# A helical minibinder on the sheet and loops of a DUF806 protein

The surface covered by this binder belonged to a DUF806 family protein from Lactobacillaceae. It consisted of β-strands and their neighbouring loops, where exposed aromatic and aliphatic side chains lay among many acidic ones. The binder was a helical miniprotein of 87 residues.

Target sequence: MENIKAVKEVLDNMDVLKQIEKRIFLYSIPDEVKPDSNITDILLEESESQPANYGDSEFKDYSESIDVSIFYAIKLPMKMTKLEILLQQCLMVNGFYIQKSNAHYFDPDTKQAIKTLTITRTQDLEQLL

Starting binder sequence: MESEEEERRRRFQEYLEELKRKGKEAPKSSLEEAIEIVKYLRDVFRSIPLRQERFIFRKIFRRAFGKEGFKYEDPELRRLIEEILSQ

In silico complex, binder last:
């Protein structure tokens, strides 16, 4: 299973995310989707893929990174820090280590907070081929 | 220390504030001035090193300059806008 779809599956089943109104997008957010003050939008994008675990002029593993962008609802019913801690812990339990977790940005118009992180999982080539 | 990453974040946040200001300015400007504004924003966009930051910039840029907000029918301006939006 592709890492991006695996991440979406983890998010779909994540208890903390079931407590909020959300939309999860793969690859892009369509132009027709407008911000809503009650809905948190989560974007998953493929980041970098590279060979891993080299030996004897070959590699045995493949590392795939996923960029996660969270566009928080203005009316989020919990603290962003709580959501982020539980989200990142759940991702790690499911085999996605946190490569990078940025401080928040803010939309200058709507004041919407934006969280970005990059997660990665290394898989055995036999499982991918 | 995290000071380098914090500086990158602060700089990017400043770019978003500038994008807001230019997005308010362009509709009030002449076509020639709007073209110069978008050229400037293209240069800012090109200076952004992180893919996720570029996506955020494009998302906010689209709100001000995208098809629904696109005020001018000039081919050069449309091409410049699409250069940013298609990245």
């Amino acid at each position: 299973m592709e890492n991006i779809k695996a991440v979406k599956e983890v998010l779909d089943n994540m208890d903390v995310l079931k407590q909020i109104e959300k939309r999860i997008f793969l690859y892009s957010i369509p132009d027709e989707v407008k911000p809503d003050s009650n809905i948190t939008d989560i974007l998953l994008e493929e980041s970098e893929s590279q060979p891993a675990n080299y030996g004897d002029s070959e590699f045995k593993d493949y590392s795939e990174s996923i960029d996660v962008s969270i566009f928080y609802a203005i009316k989020l019913p919990m603290k962003m820090t709580k959501l982020e801690i539980l989200l990142q812990q759940c991702l790690m339990v499911n085999g996605f280590y946190i490569q990078k977790s940025n401080a928040h940005y803010f939309d200058p118009d709507t004041k919407q907070a934006i969280k970005t992180l990059t997660i990665t999982r290394t898989q055995d080539l036999e499982q991918l081929l | 220390m995290e000071s380098e990453e914090e500086e990158r974040r602060r700089r990017f946040q400043e770019y978003l504030e500038e994008l807001k200001r230019k997005g308010k300015e362009a509709p009030k400007s002449s076509l020639e001035e709007a073209i110069e504004i978008v050229k400037y924003l293209r240069d800012v966009f090109r200076s952004i090193p992180l893919r996720q930051e570029r996506f955020i910039f494009r998302k906010i840029f689209r709100r001000a300059f995208g098809k629904e907000g696109f005020k001018y029918e000039d081919p050069e301006l449309r091409r410049l806008i699409e250069e940013i939006l298609s990245q």

The binder's first helix followed the target from Lys100 past Tyr105 to the loop holding Pro108 and Asp109. Its third helix crossed the strands, with Phe55 resting on the target's Ile29, Leu43 and Phe71. All structures and binding outcomes here were computed predictions, and none was measured. Each mutant was made from, and compared with, the working design, meaning the best one up to that point.

## The helix behind the interface

The first mutant changed Leu41 to Phe in the binder's second helix, where the leucine had no lasting contact with the target. Predicted affinity fell sharply. The mutant could not be placed reliably on the target, so contacts offered no explanation, although the larger ring may have disturbed the binder's own packing.

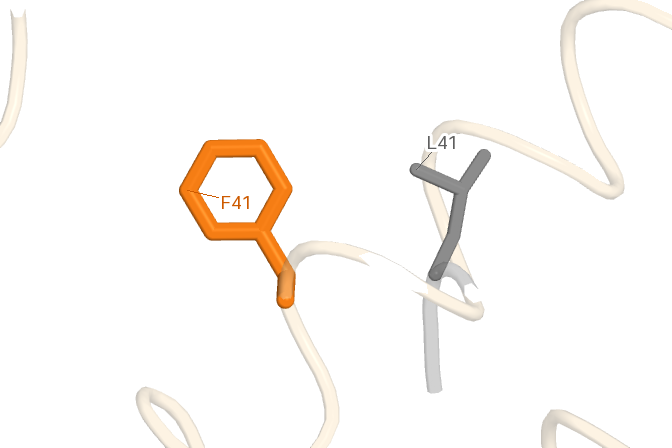
Leu41 to Phe is overlaid on the earlier pose, with the old side chain gray and the new one orange; target residues, blue in other close-ups, are too distant to appear. Throughout, dashed lines are the polar contacts of just the one model drawn; some don't hold up in repeat predictions, and the text doesn't count them.

## Along the two contact helices

Arg8 to Ile was paired with Arg63 to Asp. Arg8 had hydrogen-bonded to the target's Tyr105 while lying near the like charge of Lys100, and Arg63 had formed salt bridges with the target's Asp107 and Asp109. The predicted effect was strongly negative. No dependable complex emerged. A carboxylate facing those aspartates would plausibly turn attraction into repulsion, but this mutant could not separate the two edits.

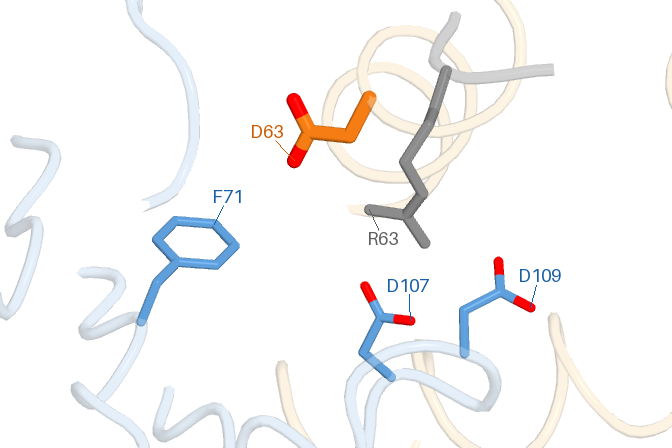
Arg63 to Asp is superimposed on the earlier pose beside the target's Phe71, Asp107 and Asp109.

In the third helix, Arg51 to Asp came with Ile56 to Leu. The arginine had hydrogen-bonded to the backbone of the target's Glu46, and the isoleucine had nestled against its Phe71, Tyr105 and Ile114. This mutant ranked far lower, and its position on the target was uncertain. An added acid beside an acidic strand, altered branching at a hydrophobic contact, or both could have been responsible.

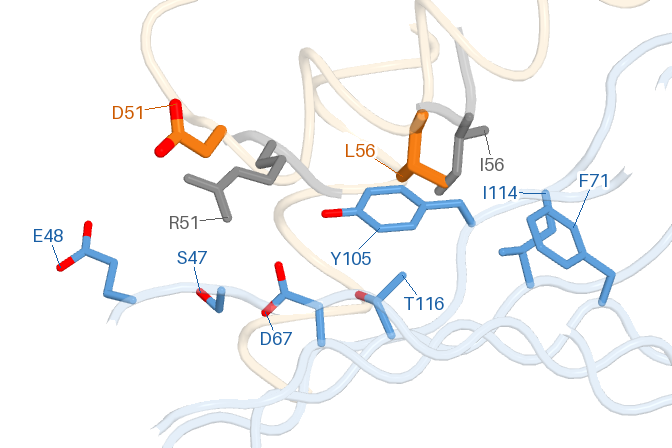
Arg51 to Asp and Ile56 to Leu are laid onto the earlier pose near the target's Glu48, Asp67, Phe71, Tyr105 and Ile114.

Gln13 to Asp and Glu17 to Gly altered the first helix. Gln13 had leaned on the target's Phe106 and hydrogen-bonded to its backbone, whereas Glu17 only grazed Pro108. The pair was predicted to diminish binding greatly, leaving no trustworthy arrangement to inspect. Aspartate is shorter than glutamine and lacks its amide donor, and glycine tends to loosen helices, so either edit may have contributed.

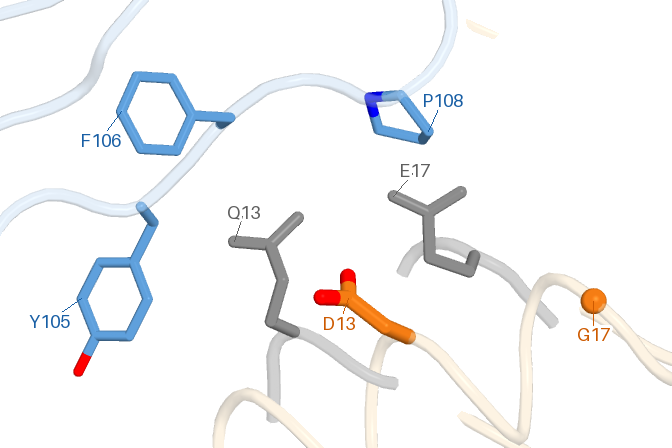
Gln13 to Asp and Glu17 to Gly are overlaid on the earlier pose with the target's Tyr105, Phe106 and Pro108.

## The stretch from Tyr105 to Asp109

Lys20 to Tyr replaced a binder residue that lay against the target's Pro108 and Asp109, hydrogen-bonded to the Pro108 backbone and sat close to the positive Lys111. The modelled interaction got stronger, and Tyr20 entered the working design. The tyrosine still covered Pro108 and Asp109, though without the backbone bond. Aromatic rings sit well on proline, and this fit, along with relief from charge repulsion, probably outweighed the lost bond.

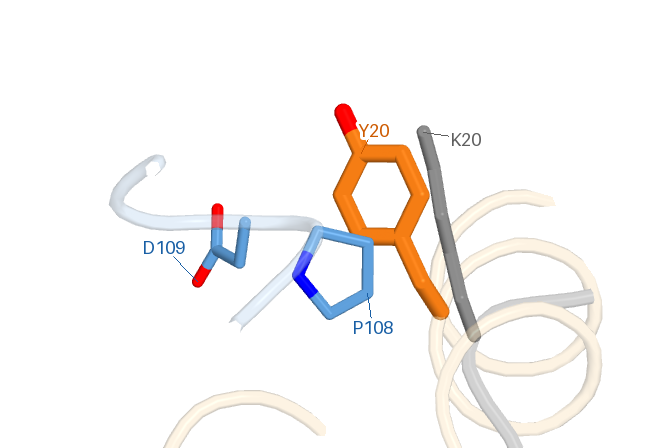
Lys20 to Tyr is shown with the target's Pro108 and Asp109.

The next mutant combined Leu16 to Phe with Glu53 to Asp. Leu16 had touched the target's Pro108, while Glu53 had pressed against Tyr105 and shared a hydrogen bond with it. Predicted affinity dropped steeply. Asp53 preserved both kinds of contact, but Phe16 met Tyr105 instead of Pro108. Uncovering the proline may have been costly, though the shorter acid could also have strained the fit.

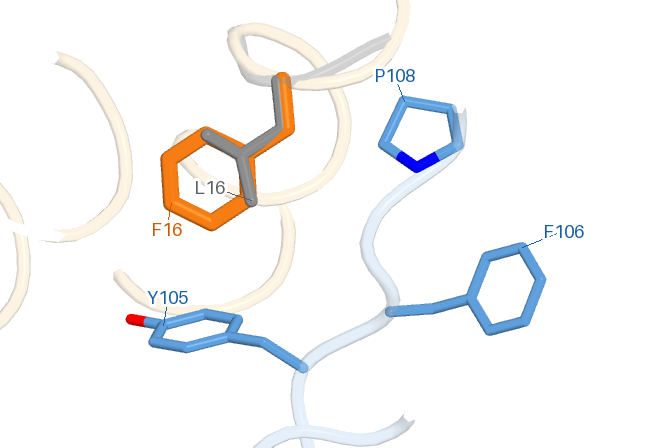
Leu16 to Phe is shown beside the target's Tyr105, Phe106 and Pro108.

## Polar contacts on the strands

Gln13 to Met and Gln52 to Tyr replaced two residues that hydrogen-bonded to the target's main chain, Gln13 at Phe106 and Gln52 at Val68. Gln52 also lay against the target's Asp67 and Thr116. The mutant ranked far below the working design and had no well-defined binding position. Methionine cannot reproduce an amide's hydrogen bonds and tyrosine needs much more room, so either site may have suffered.

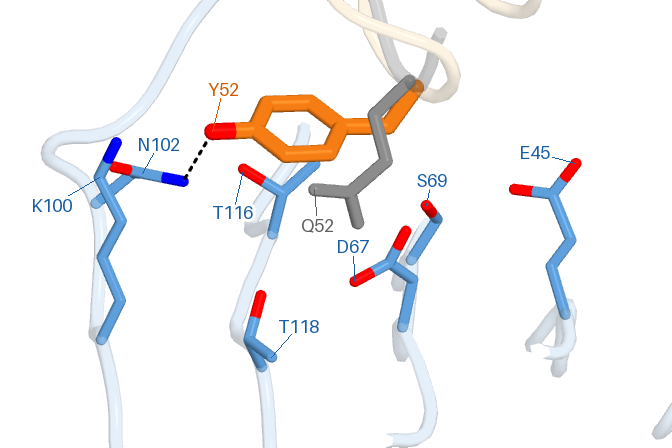
Gln52 to Tyr is shown among target residues including Glu45, Asp67, Ser69 and Thr116.

Glu5 to Leu and Arg51 to Met exchanged charged side chains for nonpolar ones. Glu5 had paired with the target's Lys100. In this working design, Arg51 formed salt bridges with the target's Glu45 and Asp67 besides bonding to the Glu46 backbone. The predicted effect was negative. Leu5 merely brushed Lys100, Met51 hardly reached Glu45 and Glu46, and the binder's Arg62 no longer lay against the target's Asp31. Lost charge pairing at one or both edited sites was a likely cause.

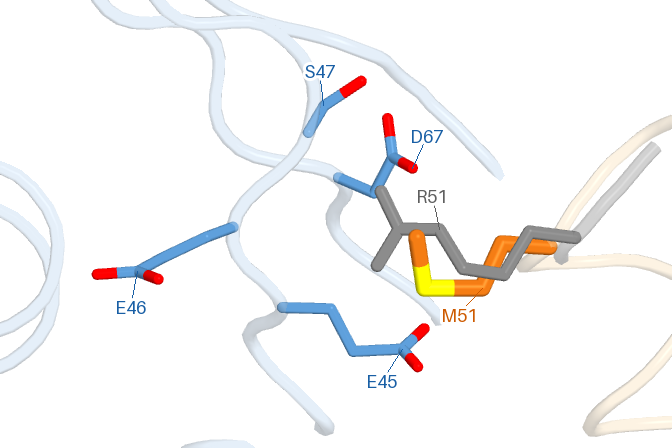
Arg51 to Met is shown with the target's Glu45, Glu46, Ser47 and Asp67.

## Around Phe71 and the acidic rim

Lys59 to Arg was made together with Ala64 to Leu. The lysine had rested on the target's Phe71, and the alanine had no consistent partner. These edits were predicted to boost binding, and both were carried forward. Arg59 formed a salt bridge with the target's Asp41, while Leu64 just skimmed Asp109. Arginine's longer reach to a carboxylate offered a plausible explanation, but a contribution from leucine, which also suits helices, could not be excluded.

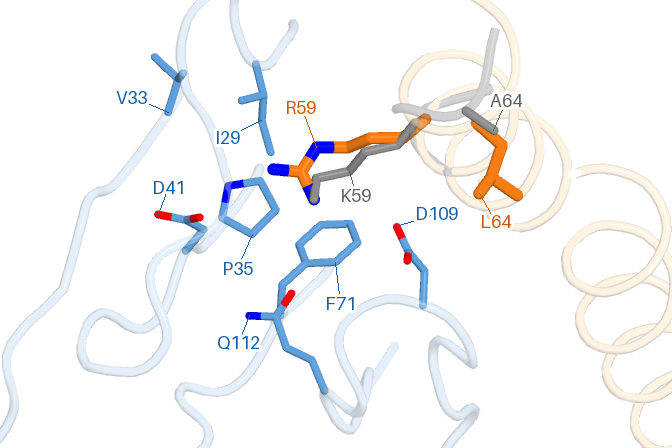
Lys59 to Arg and Ala64 to Leu are shown with target residues including Pro35, Asp41, Phe71 and Asp109.

Ile60 to Phe enlarged a binder side chain that had sat against the target's Asp107. The modelled interaction became much weaker. Phe60 reached Ile114 as well as Asp107, and new contacts appeared elsewhere, including a hydrogen bond from the binder's Tyr20 to Asp109. However, the binder's Arg63 lost its contact with Pro35 and its salt bridge with Asp109. The ring may have displaced that arginine, at a cost the added contacts did not repay.

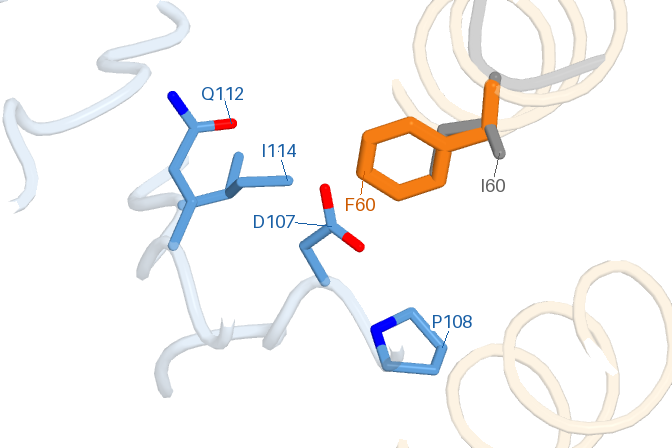
Ile60 to Phe is shown near the target's Asp107, Pro108, Gln112 and Ile114.

Another mutant carried Gln52 to Arg and Arg63 to Trp. Gln52, seated against the target's Asp67 and Thr116, had hydrogen-bonded to Ser69 and the backbones of Val68 and Leu117. Arg63 had touched the target's Pro35 and paired with Asp107 and Asp109. Predicted affinity fell a long way, and the complex could not be modelled with confidence. Arginine was perhaps too long for the glutamine's niche, and tryptophan had no charge to offer the aspartates.

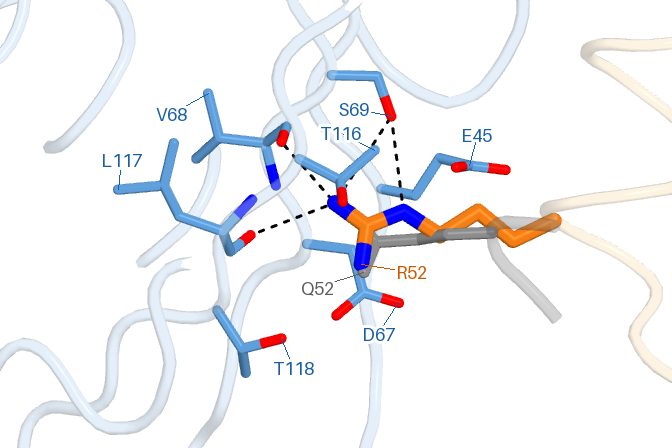
Gln52 to Arg is shown with target residues including Asp67, Val68, Ser69, Thr116 and Leu117.

Leu16 to Met accompanied Arg63 to Val, changing the residue on the target's Pro108 and the one spanning Pro35, Asp107 and Asp109. The predicted effect was heavily negative. Met16 kept Pro108 and added Tyr105, whereas Val63 retained only Pro35. The binder's Ile60 also left Asp107, although Arg9, Glu17 and Tyr20 gained contacts. The missing salt bridges seemed the likeliest cause, consistent with the other replacements of Arg63, though none was made alone.

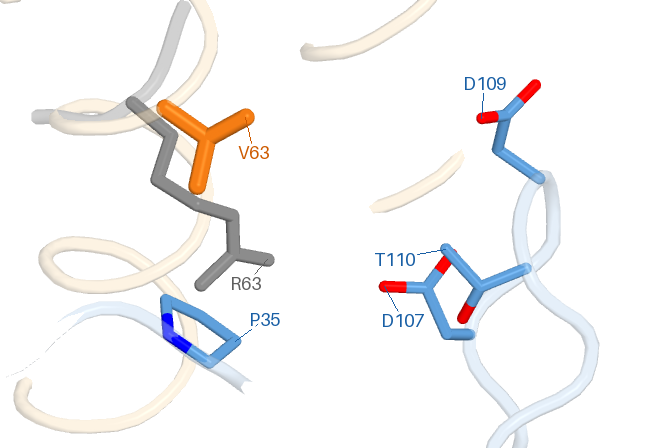
Arg63 to Val is shown beside the target's Pro35, Asp107, Asp109 and Thr110.

Tyr20 to Lys and Arg59 to Lys restored two starting residues while keeping Leu64. Tyr20 had covered the target's Pro108 and Asp109, and Arg59 had paired with its Asp41. The mutant ranked lower. Neither lysine held a steady contact, and the binder's Arg63 came away from Pro35. Leu64 alone thus appeared unable to supply the earlier gains.

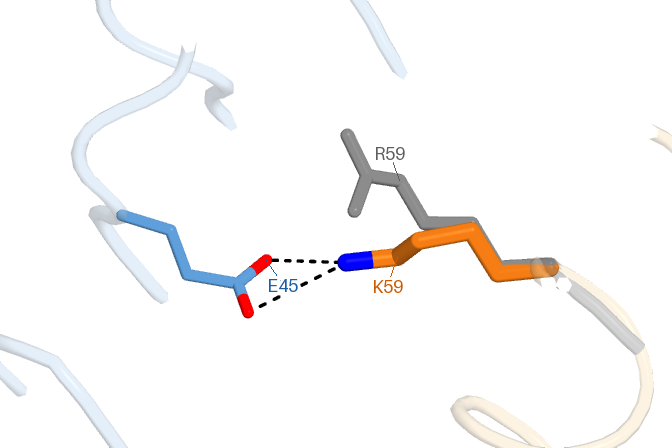
Arg59 to Lys is shown with the target's Glu45, the earlier binder being laid onto the new pose.

## The flanks near Lys100 and Glu46

Arg8 to Gln removed a positive charge on the binder that lay near the target's Lys100. Predicted affinity was essentially unchanged, and the edit was not kept. Gln8 made no persistent contact, so the repulsion had probably mattered little. This also pointed to Arg63 to Asp as the more damaging edit in its earlier pairing, although isoleucine at position 8 was never examined alone.

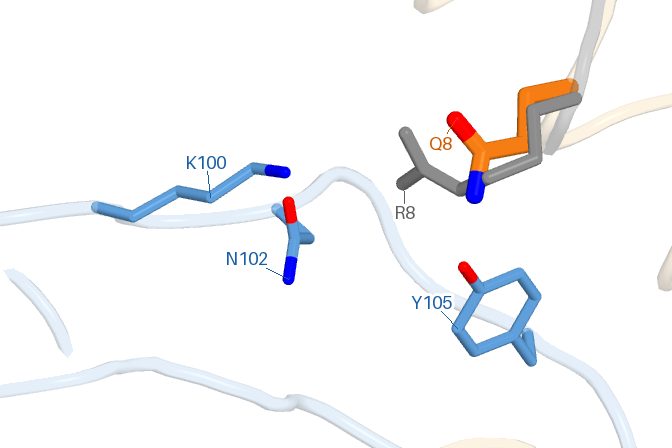
Arg8 to Gln is shown with the target's Lys100, Asn102 and Tyr105.

Glu17 to Asp was combined with Arg51 to Met. Glu17 had lightly touched the target's Pro108, and Arg51 had engaged its Asp67 and the Glu46 backbone. The mutant ranked about level with the working design, which stayed as it was. Asp17 still grazed Pro108, and Met51 had no stable partner. Arg51 therefore seemed dispensable here. The earlier loss with Met51 may have come from Glu5 to Leu, or from the Glu45 salt bridge that Arg51 made in that design.

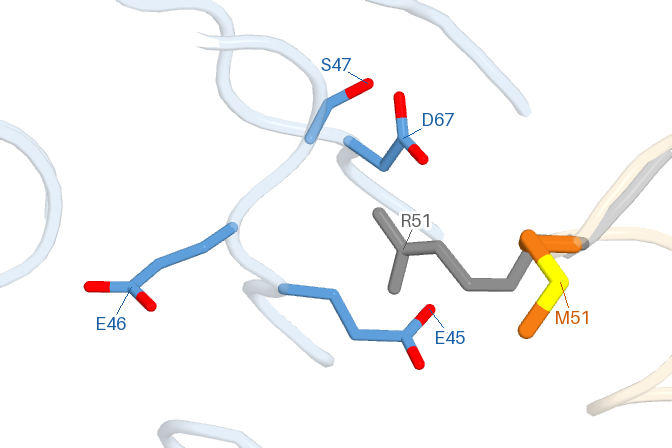
Arg51 to Met is shown alongside the target's Glu45, Glu46, Ser47 and Asp67.

## The Phe71 and Ile114 patch

Ile56 to Val trimmed one carbon from a binder side chain lying on the target's Phe71 and Ile114. The modelled interaction weakened. Valine touched the same residues, but the binder's Gln52 lost its hydrogen bond to Ser69 and Arg59 its salt bridge with Asp41, while Arg9 gained a bond to the His104 backbone. A smaller support may have let the third helix shift. Leucine here had also ranked lower, albeit beside another edit, suggesting that shape mattered as well as hydrophobicity.

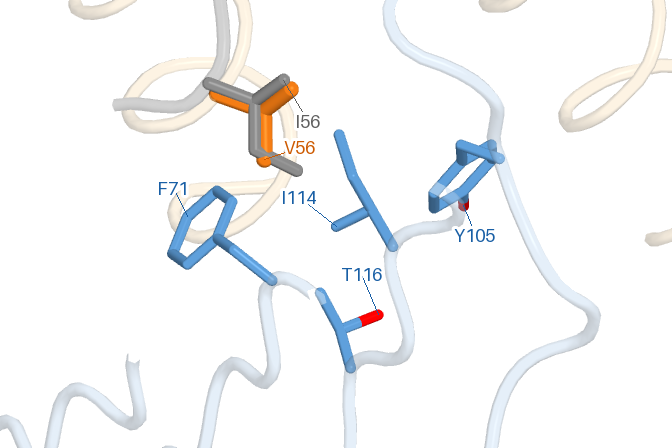
Ile56 to Val is shown against the target's Phe71, Tyr105, Ile114 and Thr116.

## The whole interface

The best design carried Lys20 to Tyr, Lys59 to Arg and Ala64 to Leu. It ranked far higher than the starting binder, and its interface was predicted with confidence.

Final binder sequence: MESEEEERRRRFQEYLEELYRKGKEAPKSSLEEAIEIVKYLRDVFRSIPLRQERFIFRRIFRRLFGKEGFKYEDPELRRLIEEILSQ

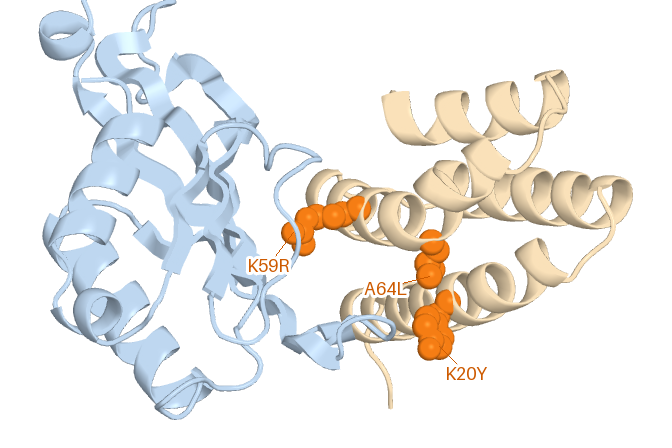
The final complex is shown with the target pale blue, the binder pale orange and the edited side chains Tyr20, Arg59 and Leu64 as orange spheres.

On the binder's third helix, the predictions favored a closely fitted hydrophobic centre bordered by positive charge: isoleucine at 56 and 60, arginine at 63 for the target's Asp107 and Asp109, and arginine at 59, introduced with Leu64, for its Asp41. Phe55 on the hydrophobic patch and Arg62 on the target's Asp31 fitted this pattern but were never varied. On the first helix, they favored tyrosine at 20 against the target's Pro108 loop.

Paired edits gave more tentative support to glutamines at binder positions 13 and 52 for bonding to the target's backbone, leucine at 16, and glutamates at 5 and 53. Positions 8, 17 and 51 each tolerated a replacement. The predictions argued against phenylalanine at 41 or 60 and a smaller side chain at 56, and probably also against turning acids toward the target's acidic patches or giving up the charge at 63.